# Fitting a helical minibinder to KaiB

This site on the circadian clock protein KaiB places nonpolar side chains, carried on strands and loops, beside charged lysines. A binder must shield the former from water while leaving the latter either solvated or paired. All structures and outcomes here were computed from predicted interfaces, not measured.

Target sequence: MSPRKTYILKLYVAGNTPNSVRALKTLKNILEVEFQGVYALKVIDVLKNPQLAEEDKILATPTLAKVLPLPVRRIIGDLSDREKVLIGLDLLYGELQDSDDF

Starting binder: SLSEFIENAFYNAFEQIKERGVSSEDAKEIFEEIYDIFADVGPDNAEEAEEFMEYFYKKFEEQ

Computed backbone of the complex, before any changes:
């Protein structure tokens, strides 16, 4: 039996700003509603962990990084925008202007 | 269990890296990103994640 598809996600935030709170709320809602697999989400506060943000080359917050499923993708900007997050997670077809893949 | 989840995450990464033909350098980065998720949970989880990372990366290189 094939293993379940796993989502490995990081959300980089700068403290508890309204944008960071909204981004996390939107992401958790999407995972609860749209998710059919198993996931891990790590929230990284760049104000508390600036070395991790530097190592991961994070230039803006909030940033959502999808590590799995491949491709690795980073999405910045208004992450309270559900459609943008869904496109970034490959749950909806669409165009992203502020993303990096590899 | 958390141990099963950690193992499954590295297994899924290994399978997807093989399918995509990702470079060795990129594969290492992906495995390290997954390790980072679990490294702060606790010392036993960090050790376990490191063991899975080393196992699957070695297996990737043998392909």

Helix 1 of the binder ran from the target's T6 to its L70 loop, while helix 2 crossed the strands bearing I8, K10 and K42. Each trial mutated the working design, the best one found up to that point.

## The strand face and its borders

In trial 1, the predicted effect of I37V on binding was an improvement. On helix 2, valine kept isoleucine's contacts with the target's I8, K10 and K42 and added A40, while the binder's F38 settled against target I8 and A40. The change may have let the helix sit more snugly. V37 entered the working design.

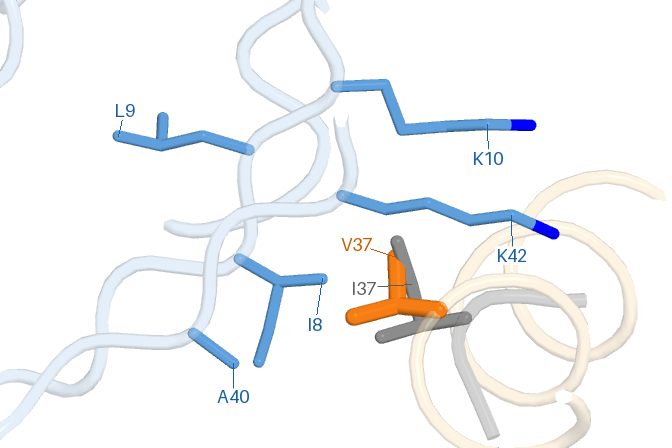
I37V beside target I8, K10, A40 and K42, with the old side chain gray, the new one orange and target residues blue. Only one of the repeated predictions is pictured each time, with dashes for its possible hydrogen bonds; only those that persist from model to model count as bonds in the text.

Trial 2 combined E33D and V37P, which greatly weakened the predicted association relative to the working design. No reliable placement emerged for the binder, whose E33 had paired with target R74 and whose V37 had rested on the strands. Proline disrupts helical hydrogen bonding and was the likelier cause, though it was not tested alone.

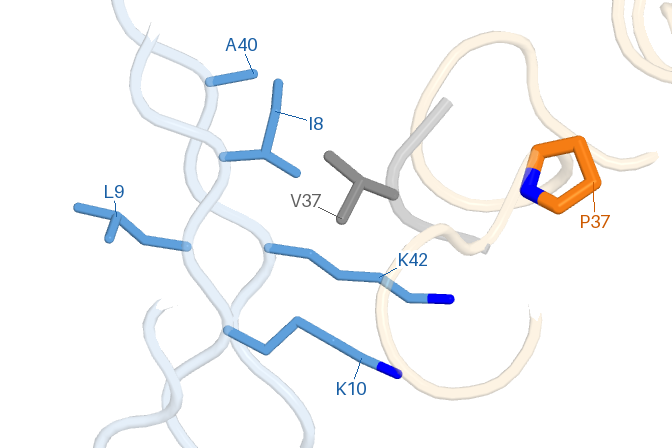
V37P, laid onto the earlier design's pose, near target I8, K10, A40 and K42.

In the Q16E variant of trial 3, the modelled interaction was weakened. Like glutamine, glutamate on helix 1 lay against the target's P69 and L70 and hydrogen-bonded to the L70 backbone. Elsewhere, binder R20 gained a bond to that backbone, and binder N8 lost one to target T6. The new charge had no salt-bridge partner, which may have made it costly to shield from water.

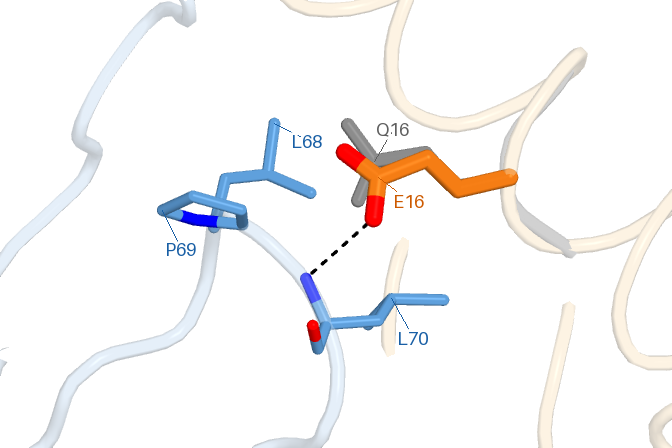
Q16E beside target L68, P69 and L70.

In trial 4, E33W appeared inconsequential for predicted binding and was not kept. Tryptophan gave up the salt bridge to target R74, stayed against V67, reached V72 and hydrogen-bonded to D56. The new contacts may have offset the lost ion pair, or that pair may have contributed little.

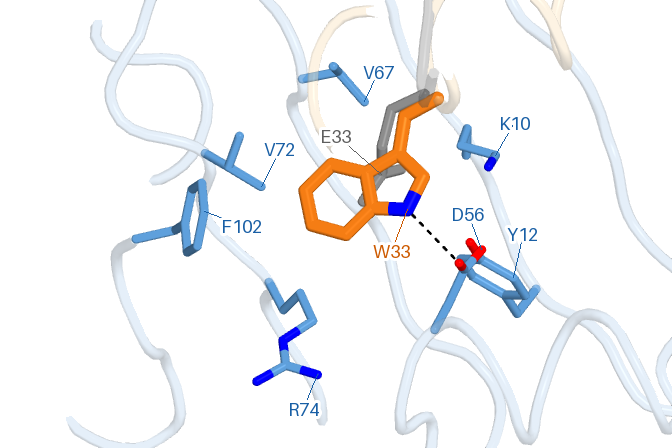
E33W among target D56, V67, V72 and R74.

In trial 5, the binder carrying E4I, A9K, I17M and E33Q showed a large loss of predicted affinity. Its position on the target became uncertain. Binder E4 and I17 had made little or no contact, whereas A9 had sat against target I8. A long, charged lysine could plausibly have crowded that spot, but the mutations were not separated.

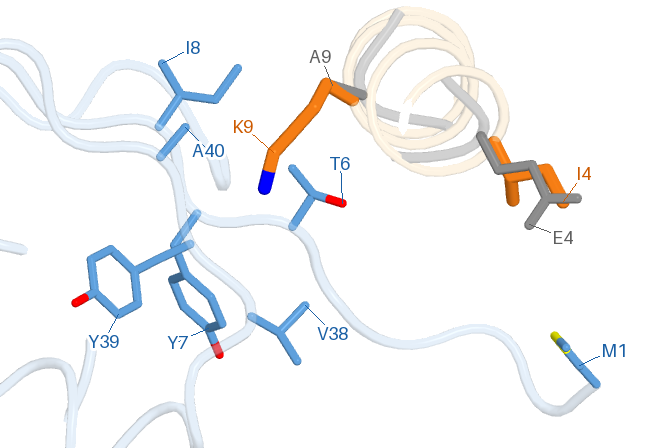
A9K and E4I near target T6, I8, V38 and A40.

## The loops flanking the strands

The computed effect of N12Q in trial 6 was an improvement in binding. Asparagine on helix 1 had hydrogen-bonded to the target's T6. Glutamine kept that bond, added bonds to the backbone of R4 and T6, and lay against K5 and T6. Its extra methylene probably brought the amide within reach of the loop's main chain. Q12 was carried forward.

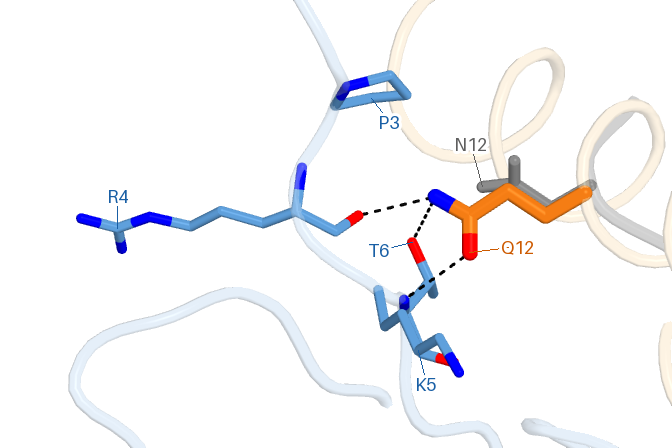
N12Q beside target R4, K5 and T6.

In trial 7, Q16L with F38Y sharply weakened the modelled association. The complex could not be positioned with confidence. Leucine could not reproduce glutamine's hydrogen bond to the target's L70 backbone, and tyrosine added a hydroxyl to a ring that had faced the nonpolar target residues I8 and A40. Either could have been responsible.

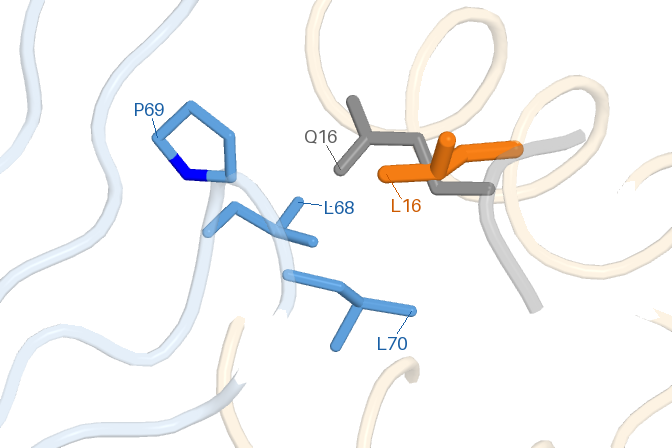
Q16L beside target L68, P69 and L70.

In trial 8, the variant with Q12D, I17L, E29W and I30M had a much weaker predicted interaction. The shorter D12 still hydrogen-bonded to target T6 but lost the backbone bonds. Binder L17 leaned on target L70, W29 only grazed V72, and M30 exchanged V72 for V67. Binder R20 also left target P71. With changes at both loops, no single cause could be assigned.

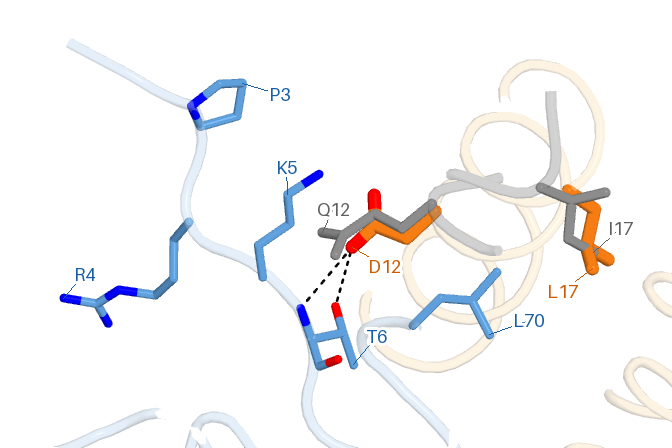
Q12D and I17L with target R4, K5, T6 and L70.

## Helix 2 and the target's lysines

In trial 9, I30E with D36Y appeared highly detrimental to predicted binding. No dependable bound arrangement was found. Glutamate put a charge where isoleucine had covered the target's L70 and V72, while tyrosine removed the carboxylate that had paired with its K10 and K42. Both were chemically plausible causes.

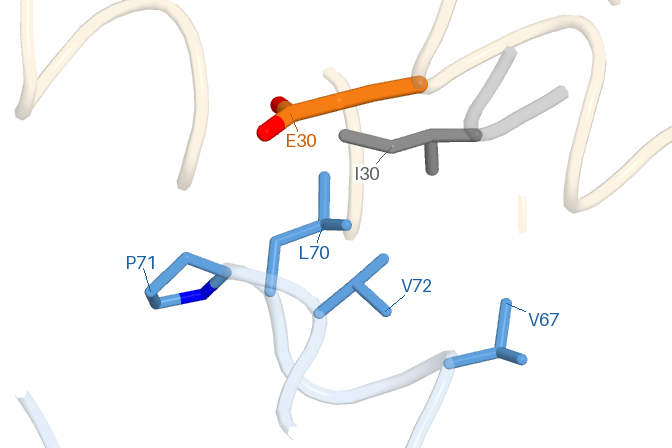
I30E near target V67, L70, P71 and V72.

In trial 10, the binder carrying E29Y and D36H showed essentially no change in predicted affinity and was set aside. Y29 hydrogen-bonded to target R74 and rested on F102, which glutamate had only brushed. H36 lost aspartate's salt bridges and scarcely reached target K42, but also removed a negative charge near target D56. Gains and losses may have cancelled, and the salt bridges at position 36 seemed replaceable.

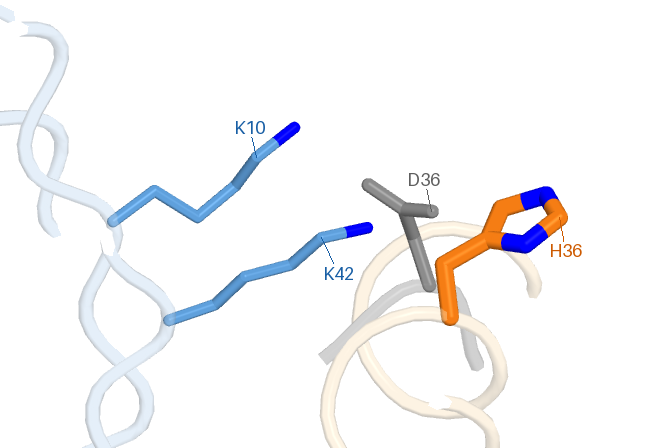
D36H beside target K10 and K42.

The predicted effect of V37Y in trial 11 was a large reduction in binding. Tyrosine kept valine's neighbours and added hydrogen bonds to the target backbone at L9, A40, L41 and K42. However, binder E33 and D36 lost salt bridges to target R74 and K10, respectively, and binder I30 left target V72. The rigid ring probably displaced the helix, so a richer set of local contacts did not mean a better fit.

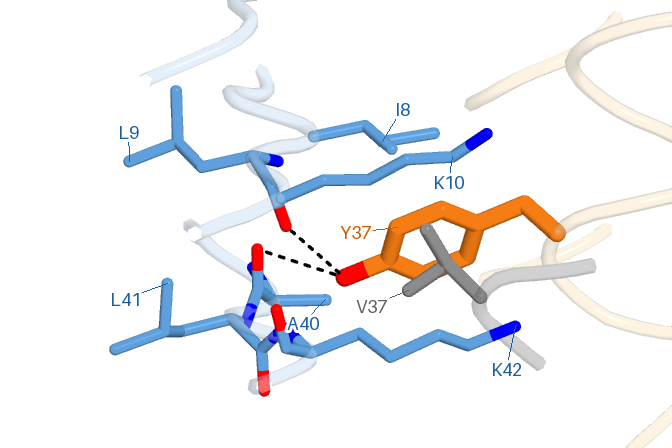
V37Y against target I8, L9, K10, A40, L41 and K42.

Relative to the working design, V37M in trial 12 did not appreciably alter the predicted association, and valine stayed. Methionine made the same contacts and reached target L41, although binder F38 lost touch with target I8 and A40. Size alone therefore did not explain position 37. A flexible chain could presumably adapt where a ring could not.

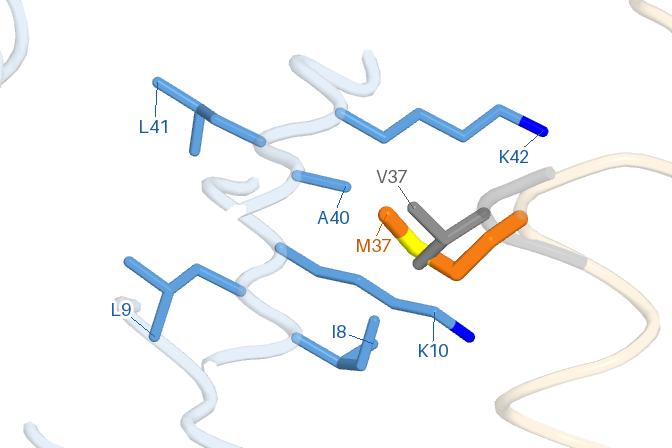
V37M against target I8, K10, A40, L41 and K42.

## Helix 1 along the site

In trial 13, the variant with F5L, I17V, R20Q and D36Q had a weaker modelled interaction. Leucine only skimmed the target's T6, V38, Y39 and A40, which phenylalanine had covered, and V17 remained marginal. Q20 kept target L70 but lost P71, while Q36 replaced the salt bridges with a hydrogen bond to target K10. Several small losses may have added up.

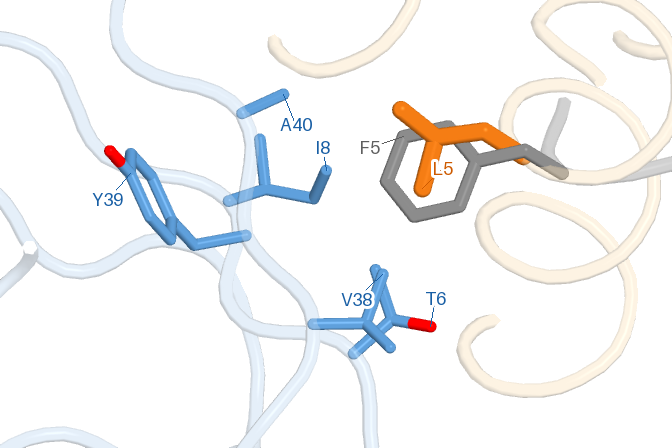
F5L near target T6, V38, Y39 and A40.

In trial 14, I17Q with R20M appeared detrimental to computed binding. Q17 moved against target L70, but M20 lacked arginine's contact with P71, and binder I30 and E33 lost target V72 and R74, respectively. Together with the previous trial, this suggested a role for R20, although position 17 had changed both times.

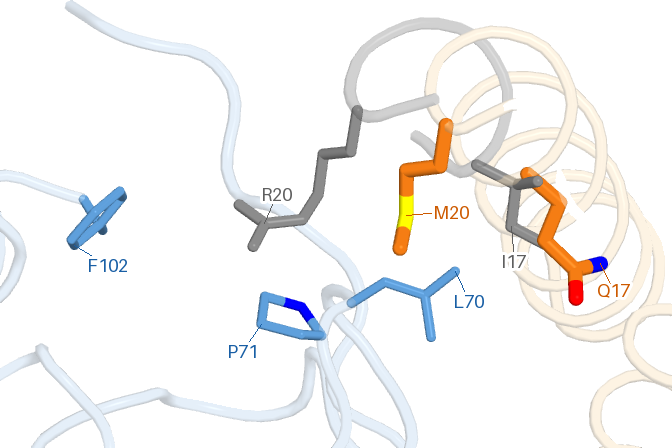
R20M and I17Q near target L70, P71 and F102.

In trial 15, the binder carrying F5W and E29L showed a gain in predicted affinity. W5 kept target V38 and A40 but lost T6 and Y39, and L29 made no stable contact. Binder A9, I34 and V37 newly met target T6, I8 and L41, respectively, while the salt bridges to target R74 and K10 were lost. The gain may have come from this resettling. Both mutations joined the working design.

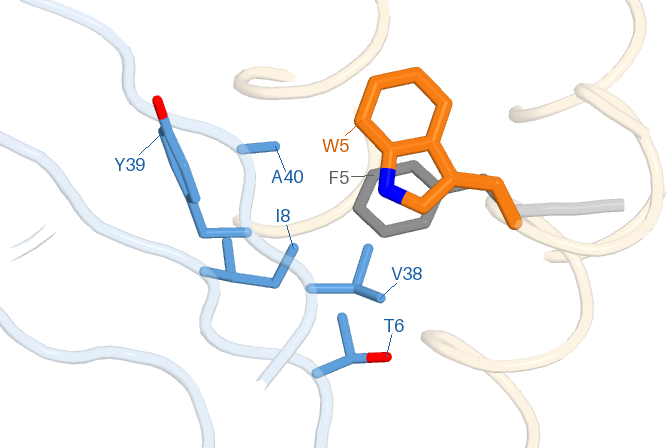
F5W near target T6, I8, V38 and A40.

In trial 16, the combined effect of W5F, Q12D, F38L and D40E on predicted binding was neutral, and none was kept. F5 regained its broad contact, D12 bonded to target T6 but not R4, L38 drew back from target I8 and A40, and E40 stayed against K42. Aspartate at position 12 was thus tolerated here and may not have caused the loss in trial 8.

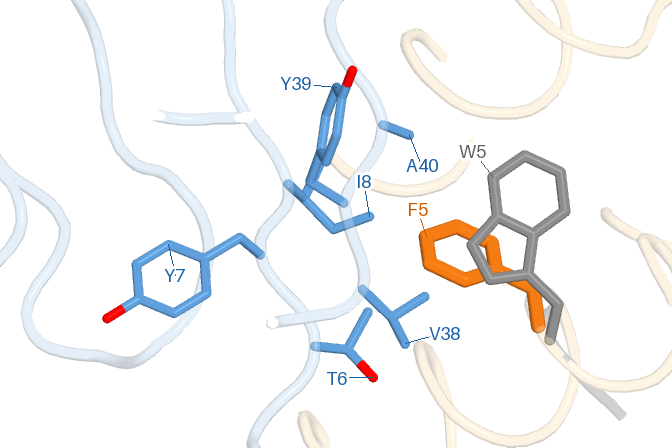
W5F near target T6, I8, V38, Y39 and A40.

In trial 17, L2D, W5V, Q16E and E33D together strengthened the predicted association, and all were adopted. Position 2 remained out of contact, and V5 merely grazed target V38. E16 preserved glutamine's contacts and formed a salt bridge with target K5, while D33 kept V67 and paired with K10. Unlike in trial 3, E16 had a countercharge, which may explain the contrast, though no mutation could be credited alone. The tolerance of D33 also pointed to proline as the problem in trial 2.

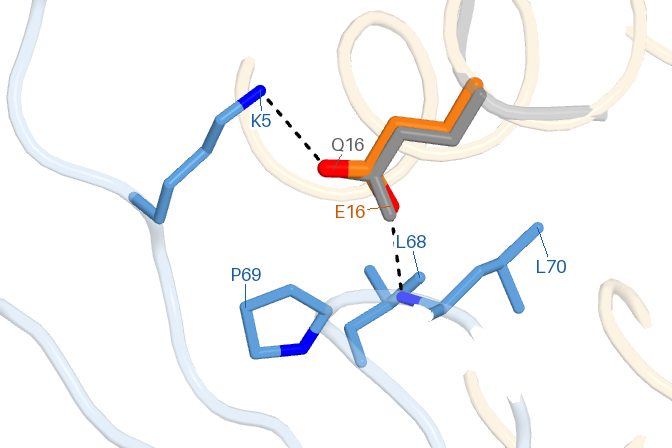
Q16E with target K5, L68, P69 and L70.

In the A9Q variant of trial 18, the predicted interaction was greatly weakened. Alanine had only lightly met the target's T6, I8 and L68. Glutamine pressed against T6 and I8 and hydrogen-bonded to T6, but binder Q12 lost its hold on target T6 and binder I34 left target I8. The larger side chain probably acted as a wedge, as lysine may have done in trial 5.

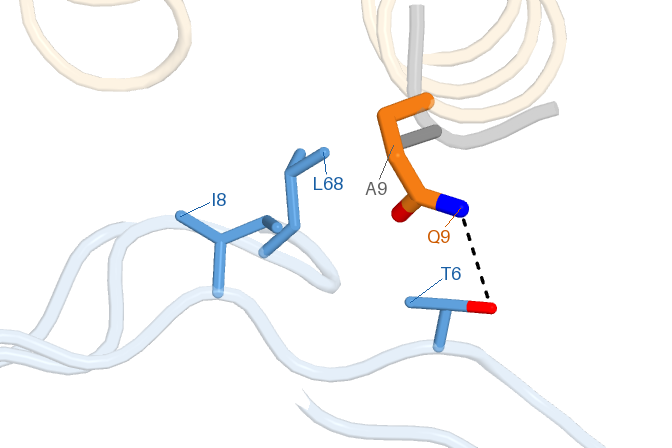
A9Q beside target T6, I8 and L68.

In trial 19, Q12F with I34F appeared severely detrimental to predicted binding. The model gave no trustworthy position for the binder. F12 lacked the amide that had bonded to the target's T6 backbone, and F34 put a ring where isoleucine had fitted against target I8 and L68. Their effects could not be separated.

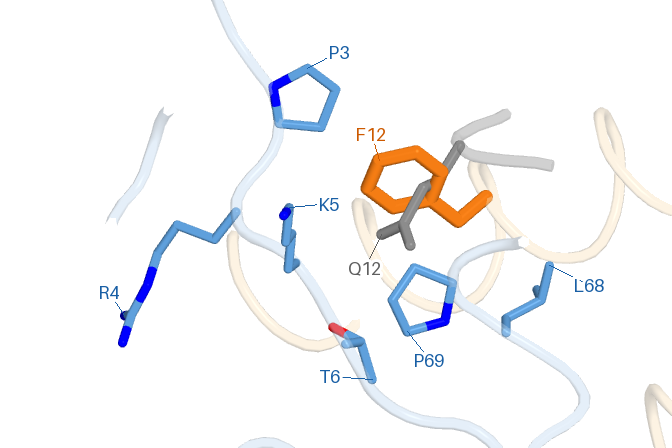
Q12F near target R4, K5, T6 and P69.

## What KaiB asks of a binder

The best design came from trial 17 and differed from the start by L2D, F5V, N12Q, Q16E, E29L, E33D and I37V. Its interface was modelled with confidence, and its predicted binding was far better than that of the starting binder.

Final binder: SDSEVIENAFYQAFEEIKERGVSSEDAKLIFEDIYDVFADVGPDNAEEAEEFMEYFYKKFEEQ

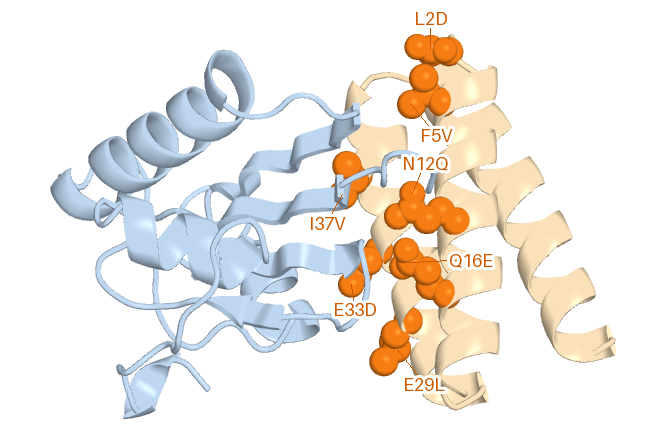
The final complex, with the target pale blue, the binder pale orange and the side chains that differ from the start as orange spheres.

The predictions favor a nonpolar core in which the binder's A13, I30, I34, V37 and F38 cover the target's I8, A40, L68, L70 and V72. Single mutations support valine or methionine at binder position 37, and alanine over glutamine at position 9. At the rim, they favor glutamine over asparagine at position 12, within reach of the target's T6 backbone.

Combined mutations suggest, less firmly, keeping binder R20 against target L70 and P71, and using acids where they can pair with the target's lysines: E16 with K5, D33 with K10, and D36 with K10 and K42. Binder positions 5, 29 and 33 appear comparatively permissive.

The predictions argue against bulk at position 9, tyrosine at 37 and an unpaired charge at 16. More tentatively, they disfavor proline in helix 2, a charge at 30, and purely nonpolar side chains at 12 or 16. An added contact is worth little if it pushes the rest of the interface apart.